User: The target is ClpS, the ATP-dependent Clp protease adapter protein from Actinomycetota: MPTTLEPTQVAEPAADERVAEDHPWIVLVWNDPVNLMSYVTFVLQKLFGYSLEKATELMLDVHQKGRAVVANGTREQAEMHVFRLHEHGLWATMEKDGQDG

The starting binder is a nanobody: QVQLQESGGGLVQAGGSLRLSCAASGRTFSNYFFGWYRQAPGKEREFVATINSYGNTIYADSVKGRFTISRDNAKNTVYLQMNSLKPEDTAVYYCAASSILRGGGAPTSPKGYSYWGQGTQVTVSS

A model of the two together, with the target as the first chain:
């Protein structure tokens, strides 16, 4: 006679990965009038390992569209990304996809 | 909820100094962006300065070298030190805040900020 009600709560903390997959946090960089386009490109390459071509594409989105999504991940990963972007003088925020809808 | 209260405004002679304060309450603000904006009669609200959660700053060209934004997270307070004041600095000065956890917008746009104070009047006489 299987009774498995208690394992569901323990198994649901493994849902940390499912929560991250179901509700990913995105990291955005916003345009600002201070930082040179080449500096933004450099920071994106430094922090996220992007190729020059990809970092340039994201930088142009920041400059021309006002913002770009530059990373995603768990809440903790996104917080780390925002902290490092701020440390480099960029304007960055994070949000959970579908959270504010 | 976040509440912002400005203080420190007043009447000052041209060339003088004032220090505005913005007391924030309702939660810890270490992860917030703060900005100062001003609005003179008959004009649109204009950007003055902003400070991110790490302490990096952006200033409007019209105030660079004269104004300094700073923050004291232990006191939940943001400051605007205004030196070498000119009559054209006369305006109501507003403190604004936005959280990093909910994308607000560009740091130099008022649309990037979710919370606003009621304003403090600064009058610079010639």
């Amino acid at each position: 006679m299987p009774t498995t009600l208690e394992p569901t709560q323990v198994a649901e903390p493994a849902a940390d990965e499912r929560v991250a997959e179901d509700h990913p946090w995105i990291v955005l960089v916003w345009n600002d009038p201070v930082n040179l386009m080449s500096y933004v490109t450099f920071v994106l390459q430094k922090l996220f390992g992007y190729s020059l071509e990809k970092a340039t594409e994201l930088m142009l989105d920041v400059h021309q569209k006002g913002r770009a999504v530059v990373a995603n991940g768990t809440r903790e990963q996104a917080e780390m990304h925002v902290f490092r972007l701020h440390e480099h003088g960029l304007w960055a925020t994070m949000e959970k996809d579908g959270q504010d809808g | 909820q976040v509440q912002l209260q400005e203080s420190g405004g007043g009447l000052v002679q041209a060339g003088g100094s004032l220090r505005l304060s913005c007391a924030a309450s309702g939660r810890t603000f270490s992860n917030y962006f703060f900005g100062w904006y001003r609005q003179a009669p008959g004009k649109e609200r204009e950007f003055v300065a902003t400070i991110n959660s790490y302490g990096n700053t952006i200033y409007a060209d019209s105030v660079k070298g004269r104004f300094t934004i700073s923050r004291d997270n232990a006191k939940n307070t943001v400051y605007l030190q205004m030196n070498s004041l000119k009559p054209e600095d006369t305006a109501v000065y507003y403190c604004a805040a936005s959280s990093i956890l909910r994308g607000g917008g560009a740091p130099t746009s008022p649309k990037g900020y979710s919370y606003w104070g009621q304003g403090t009047q600064v009058t610079v006489s010639s």

Where does it sit?

Model: All structures and outcomes here are computed predictions, not laboratory measurements. Residues are numbered sequentially along each chain, without an antibody scheme.

The nanobody's CDR2 meets a target helix at F83, H86 and E87, and reaches the loop from D32 to V34. Its CDR1 residue F33 lies against target H86, W91 and T93. CDR3 also rests on target W91 and pairs with the backbone of strand residue M94. Each step alters the best design so far, called the template.

User: What does A106→I in CDR3 do?

Model: It is predicted to bind far worse. The alanine grazes target W30, N31 and W91, whereas the isoleucine variant cannot be placed reliably. A larger, branched side chain may not fit here. The template is unchanged.

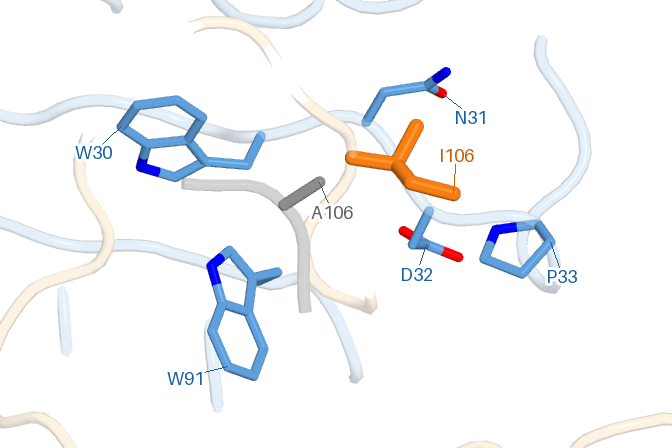
A106→I laid onto the earlier pose near target W30, N31, D32, P33 and W91, with the old side chain gray, the new one orange and target residues blue. These views use one predicted model apiece and draw its polar contacts as dashes; the description keeps to bonds found in a majority of the models.

User: And S98→R, also in CDR3?

Model: That comes out ahead in the prediction and becomes the template. Serine makes no consistent target contact, while the longer arginine just reaches target W30 and T93. Binder I58 gains contact with target W91, and binder G105 loses its backbone hydrogen bond to that residue. The benefit may lie in this rearrangement, since arginine's own contacts are light.

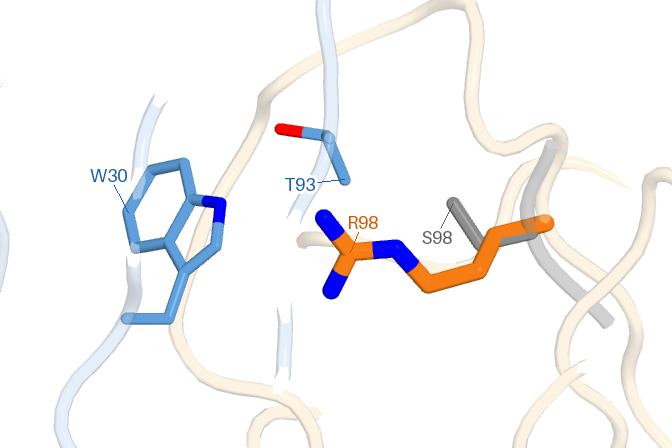
S98→R beside target W30 and T93.

User: How does N56→T in CDR2 fare?

Model: It is about level by the score, so N56 stays. Threonine keeps the contact with target G89 and adds a hydrogen bond to the backbone of H86, without a net benefit. Either small polar side chain seems acceptable.

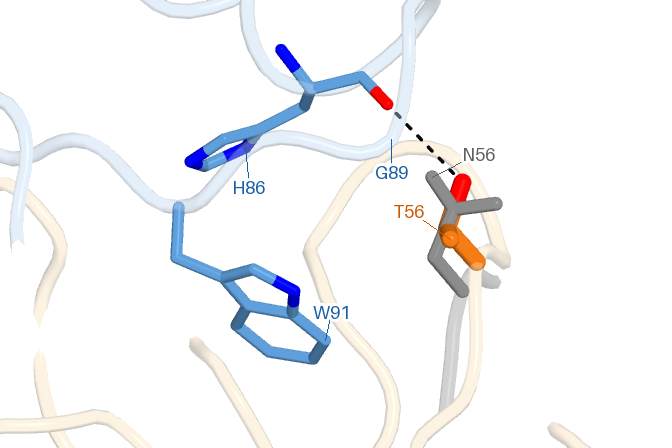
N56→T with target H86, G89 and W91.

User: What about N56→E?

Model: This substitution falls far behind in the prediction and is dropped. Asparagine rests against target G89, but glutamate leaves no dependable binding arrangement. A longer, negatively charged side chain may be poorly suited to the backbone carbonyls nearby.

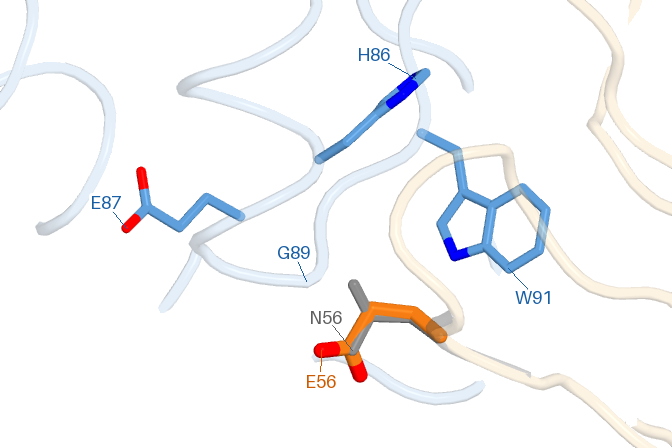
N56→E laid onto the earlier pose, with target H86, E87, G89 and W91.

User: What happens with S99→E/G104→Y in CDR3?

Model: The pair is far inferior by the score, and neither is kept. In the template, S99 brushes target T93 and G104 brushes target W30; the variant has no trustworthy placement. Added charge, added bulk or lost glycine flexibility could be responsible, and this step cannot separate them.

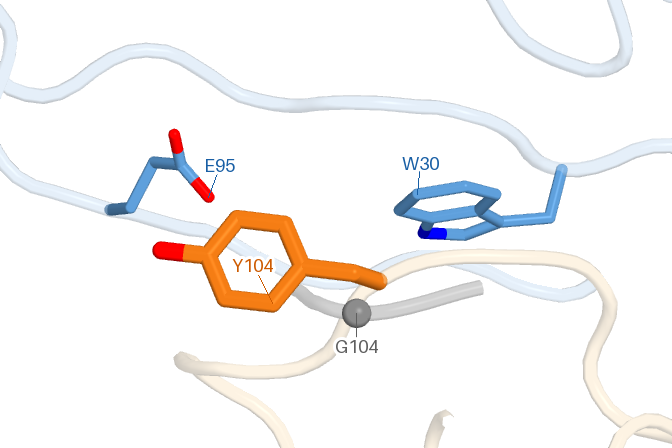
G104→Y laid onto the earlier pose, near target W30 and E95.

User: And P107→K, further along that loop?

Model: It is predicted to bind far worse, so proline stays. Its ring lies against target W91, and with lysine the complex becomes uncertain. Proline probably offers both a compact surface for the tryptophan and a restraint on the loop.

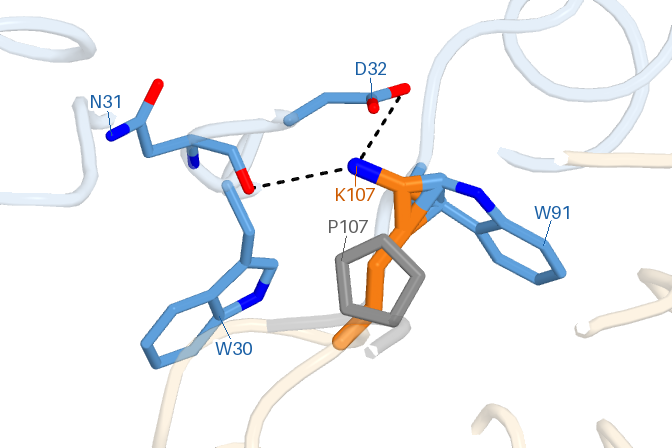
P107→K with target W30, N31, D32 and W91.

User: What does the CDR3 pair R102→K/A106→S do?

Model: It comes out roughly even and is not carried forward. Lysine, like arginine, lightly touches target T93 and M94, while serine, like alanine, skims W30 and N31. Binder N52 gains a hydrogen bond to the target H86 backbone, and binder I58 meets target D32, but these additions bring no clear advantage.

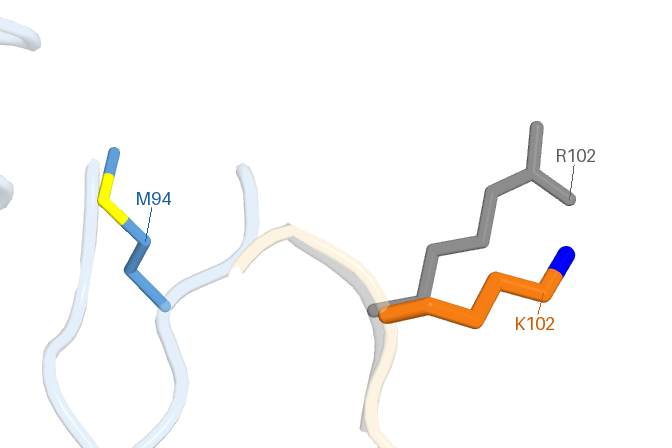
R102→K beside target M94.

User: How about Y54→N in CDR2?

Model: That is inferior by the score, and tyrosine stays. Asparagine still lies against target H86 and E87, but binder N56 loses target G89 and binder I58 loses target V34. The smaller side chain may seat CDR2 less well along the surface.

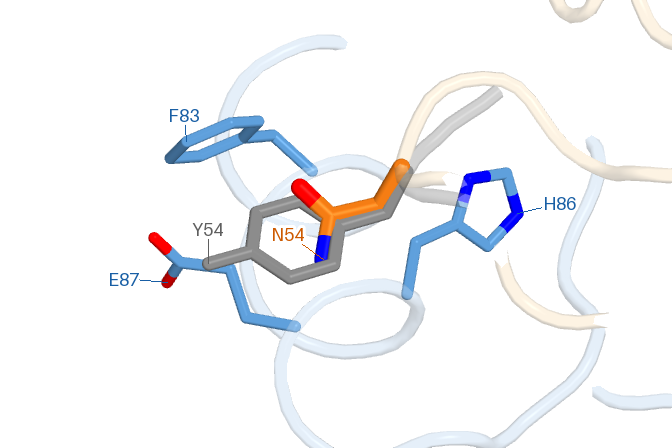
Y54→N with target F83, H86 and E87.

User: And G105→A in CDR3?

Model: Predicted binding is about the same, so the template keeps glycine. Both residues only graze target W30. Binder A106 and P107 settle against that tryptophan, while binder N56 and I58 lose target G89 and V34, respectively. Gains in one loop may offset losses in the other.

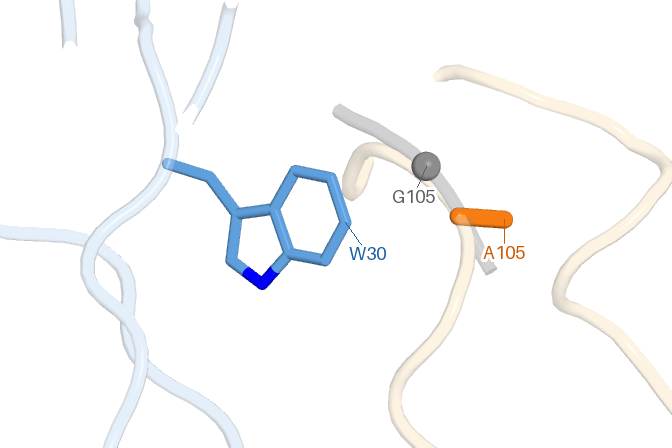
G105→A beside target W30.

User: What comes of L101→V/A106→S in CDR3?

Model: This pair is predicted to bind better, and both substitutions enter the template. Valine keeps leucine's contact with target M94 and adds W25, while serine retains alanine's light touch on target W30 and N31. Hydrogen bonds appear from binder N52 to the target H86 backbone, between the backbones of binder R102 and target M94, and from the binder G103 backbone to target T93.

Valine favors extended backbones, which could help CDR3 pair with the target strand. Still, neither substitution is tested alone, so the credit belongs to the pair.

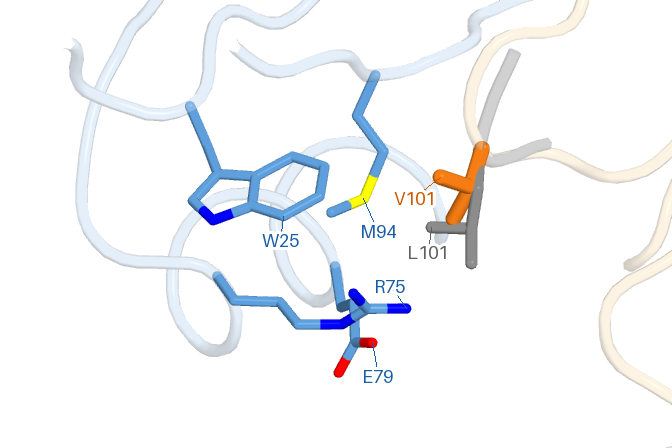
L101→V with target W25, R75, E79 and M94.

User: What does P107→N do on this template?

Model: It comes out far behind in the prediction and is discarded. Proline now rests on target D32 and W91, and asparagine leaves the nanobody without a reliable position. Since lysine fares similarly, losing the proline ring is a likelier cause than any particular charge.

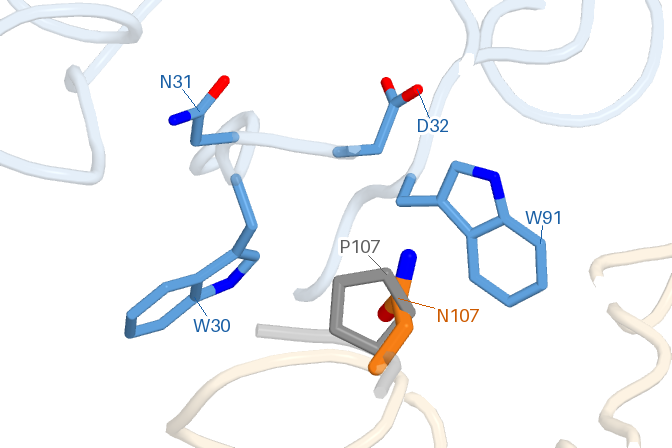
P107→N with target W30, N31, D32 and W91.

User: And N52→I in CDR2?

Model: By the score it is far inferior, so N52 remains. Asparagine hydrogen-bonds to the target backbone at H86 and L90 while nestling against H86 and W91. Isoleucine is similar in size, but its side chain cannot make those bonds, which may explain why no convincing complex emerges.

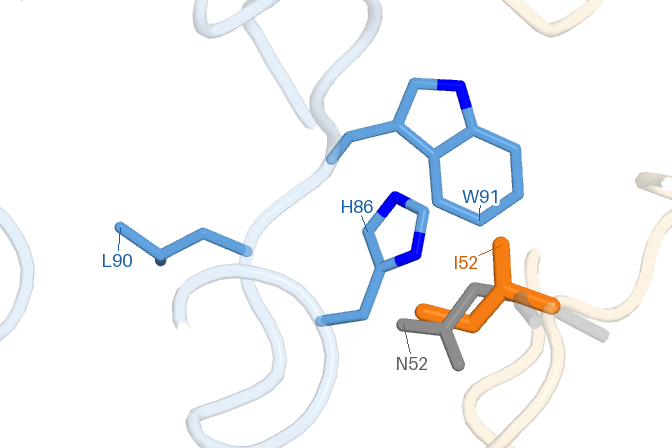
N52→I with target H86, L90 and W91.

User: How does F33→V in CDR1 fare?

Model: It is superior by the score and joins the template. Phenylalanine touches target H86, W91 and T93, whereas valine keeps only W91. Binder R102 gains contact with target E95, and binder G103 loses its backbone bond to target T93. The contacts alone do not explain the gain, though a smaller residue might relieve crowding.

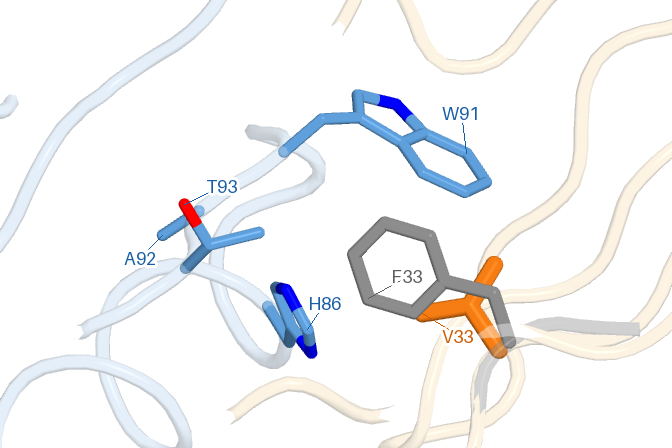
F33→V with target H86, W91, A92 and T93.

User: What about Y54→F in CDR2?

Model: It is predicted to bind far worse and is not adopted. Both rings lie against target F83, H86 and E87. However, binder N52 loses its close fit against target H86 and its bond to the L90 backbone, and binder S53 loses its backbone bond to target H86. Phenylalanine and asparagine both lack tyrosine's ring hydroxyl, which may help position CDR2, though no direct bond from it accounts for this.

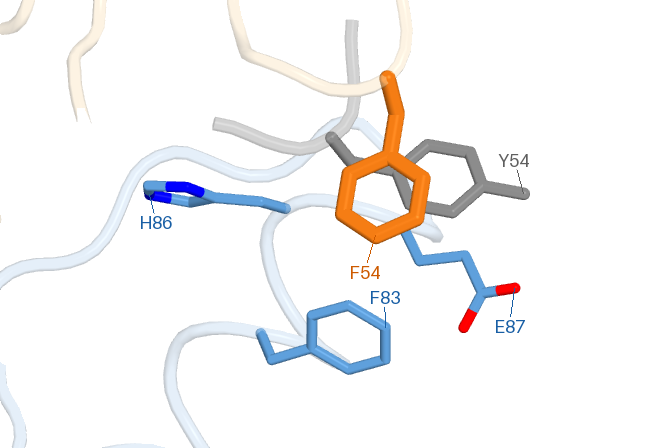
Y54→F with target F83, H86 and E87.

User: And I51→W in the same loop?

Model: The prediction puts it far behind, so isoleucine stays. I51 just brushes target W91, while tryptophan makes no lasting target contact. Binder N56 loses a hydrogen bond to the target E87 backbone, and binder R102 loses target E95. The bulky ring may disturb the nanobody's own packing and shift its loops.

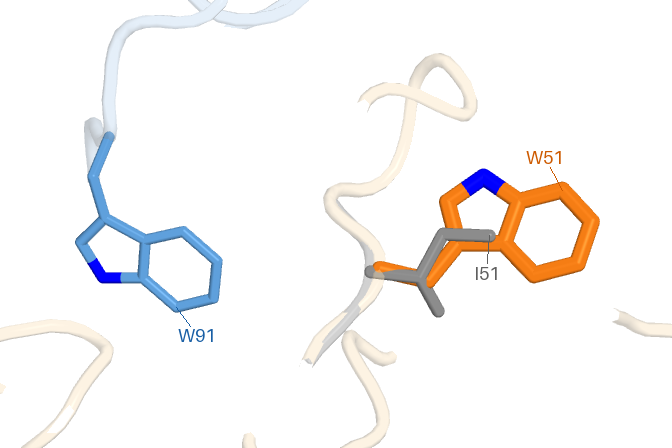
I51→W near target W91.

User: What does S106→Y in CDR3 do?

Model: It is far inferior by the score, and serine is retained. Serine skims target W30 and N31, but tyrosine lies against H86 and E87, suggesting that the binder has shifted. Binder N52 loses its bond to the target L90 backbone, while binder R102 and T108 lose target E95 and P33, respectively. As with isoleucine, there seems to be too little room in the original position.

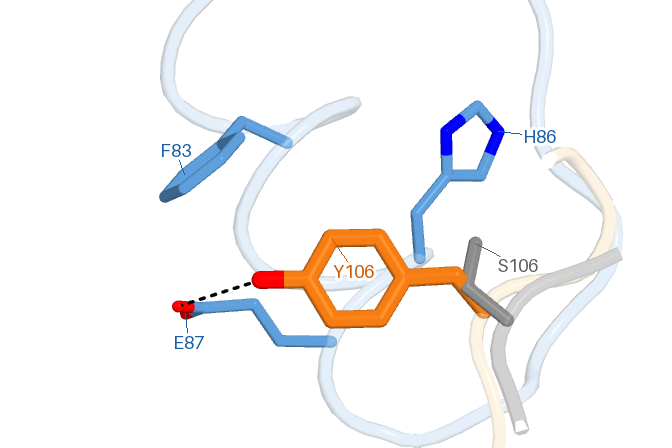
S106→Y with the old binder laid onto the new pose, near target F83, H86 and E87.

User: Which design is best overall?

Model: The one carrying F33→V/S98→R/L101→V/A106→S. It is predicted to bind far better than the starting nanobody, and its interface is modelled with confidence.

Its sequence is: QVQLQESGGGLVQAGGSLRLSCAASGRTFSNYVFGWYRQAPGKEREFVATINSYGNTIYADSVKGRFTISRDNAKNTVYLQMNSLKPEDTAVYYCAARSIVRGGGSPTSPKGYSYWGQGTQVTVSS

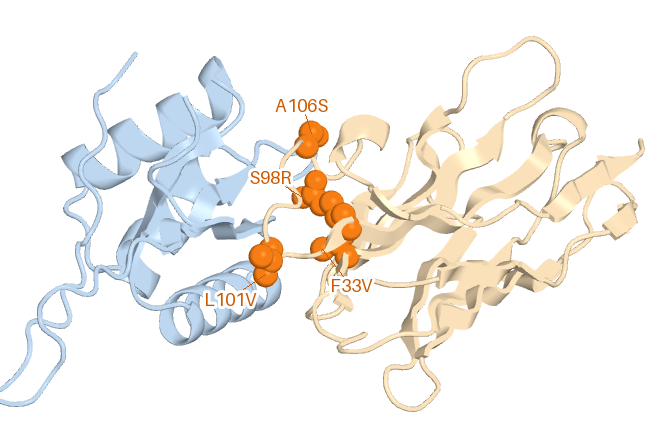
The whole final complex, with the target pale blue, the binder pale orange and side chains that differ from the start as orange spheres.

User: What does this target want from a binder?

Model: The predictions favor a CDR2 that hydrogen-bonds around target H86, using binder N52, S53 and a small polar residue at 56, with tyrosine at 54 against the helix. Target W91 is surrounded by binder V33, T50, N52, I58 and P107, with valine preferred to phenylalanine at 33. Binder I58 and T108 also cover target P33.

In CDR3, the favored design pairs the backbones of I100 and R102 with target M94 and sets the compact, hydrophobic V101 against target W25 and M94. That valine is favored together with serine at 106, and arginine is preferred to serine at 98.

The predictions argue against bulky replacements at binder positions 51 and 106, glutamate at 56, isoleucine at 52 and the S99→E/G104→Y pair. They favor keeping Y54 and P107, where every replacement tried comes out behind.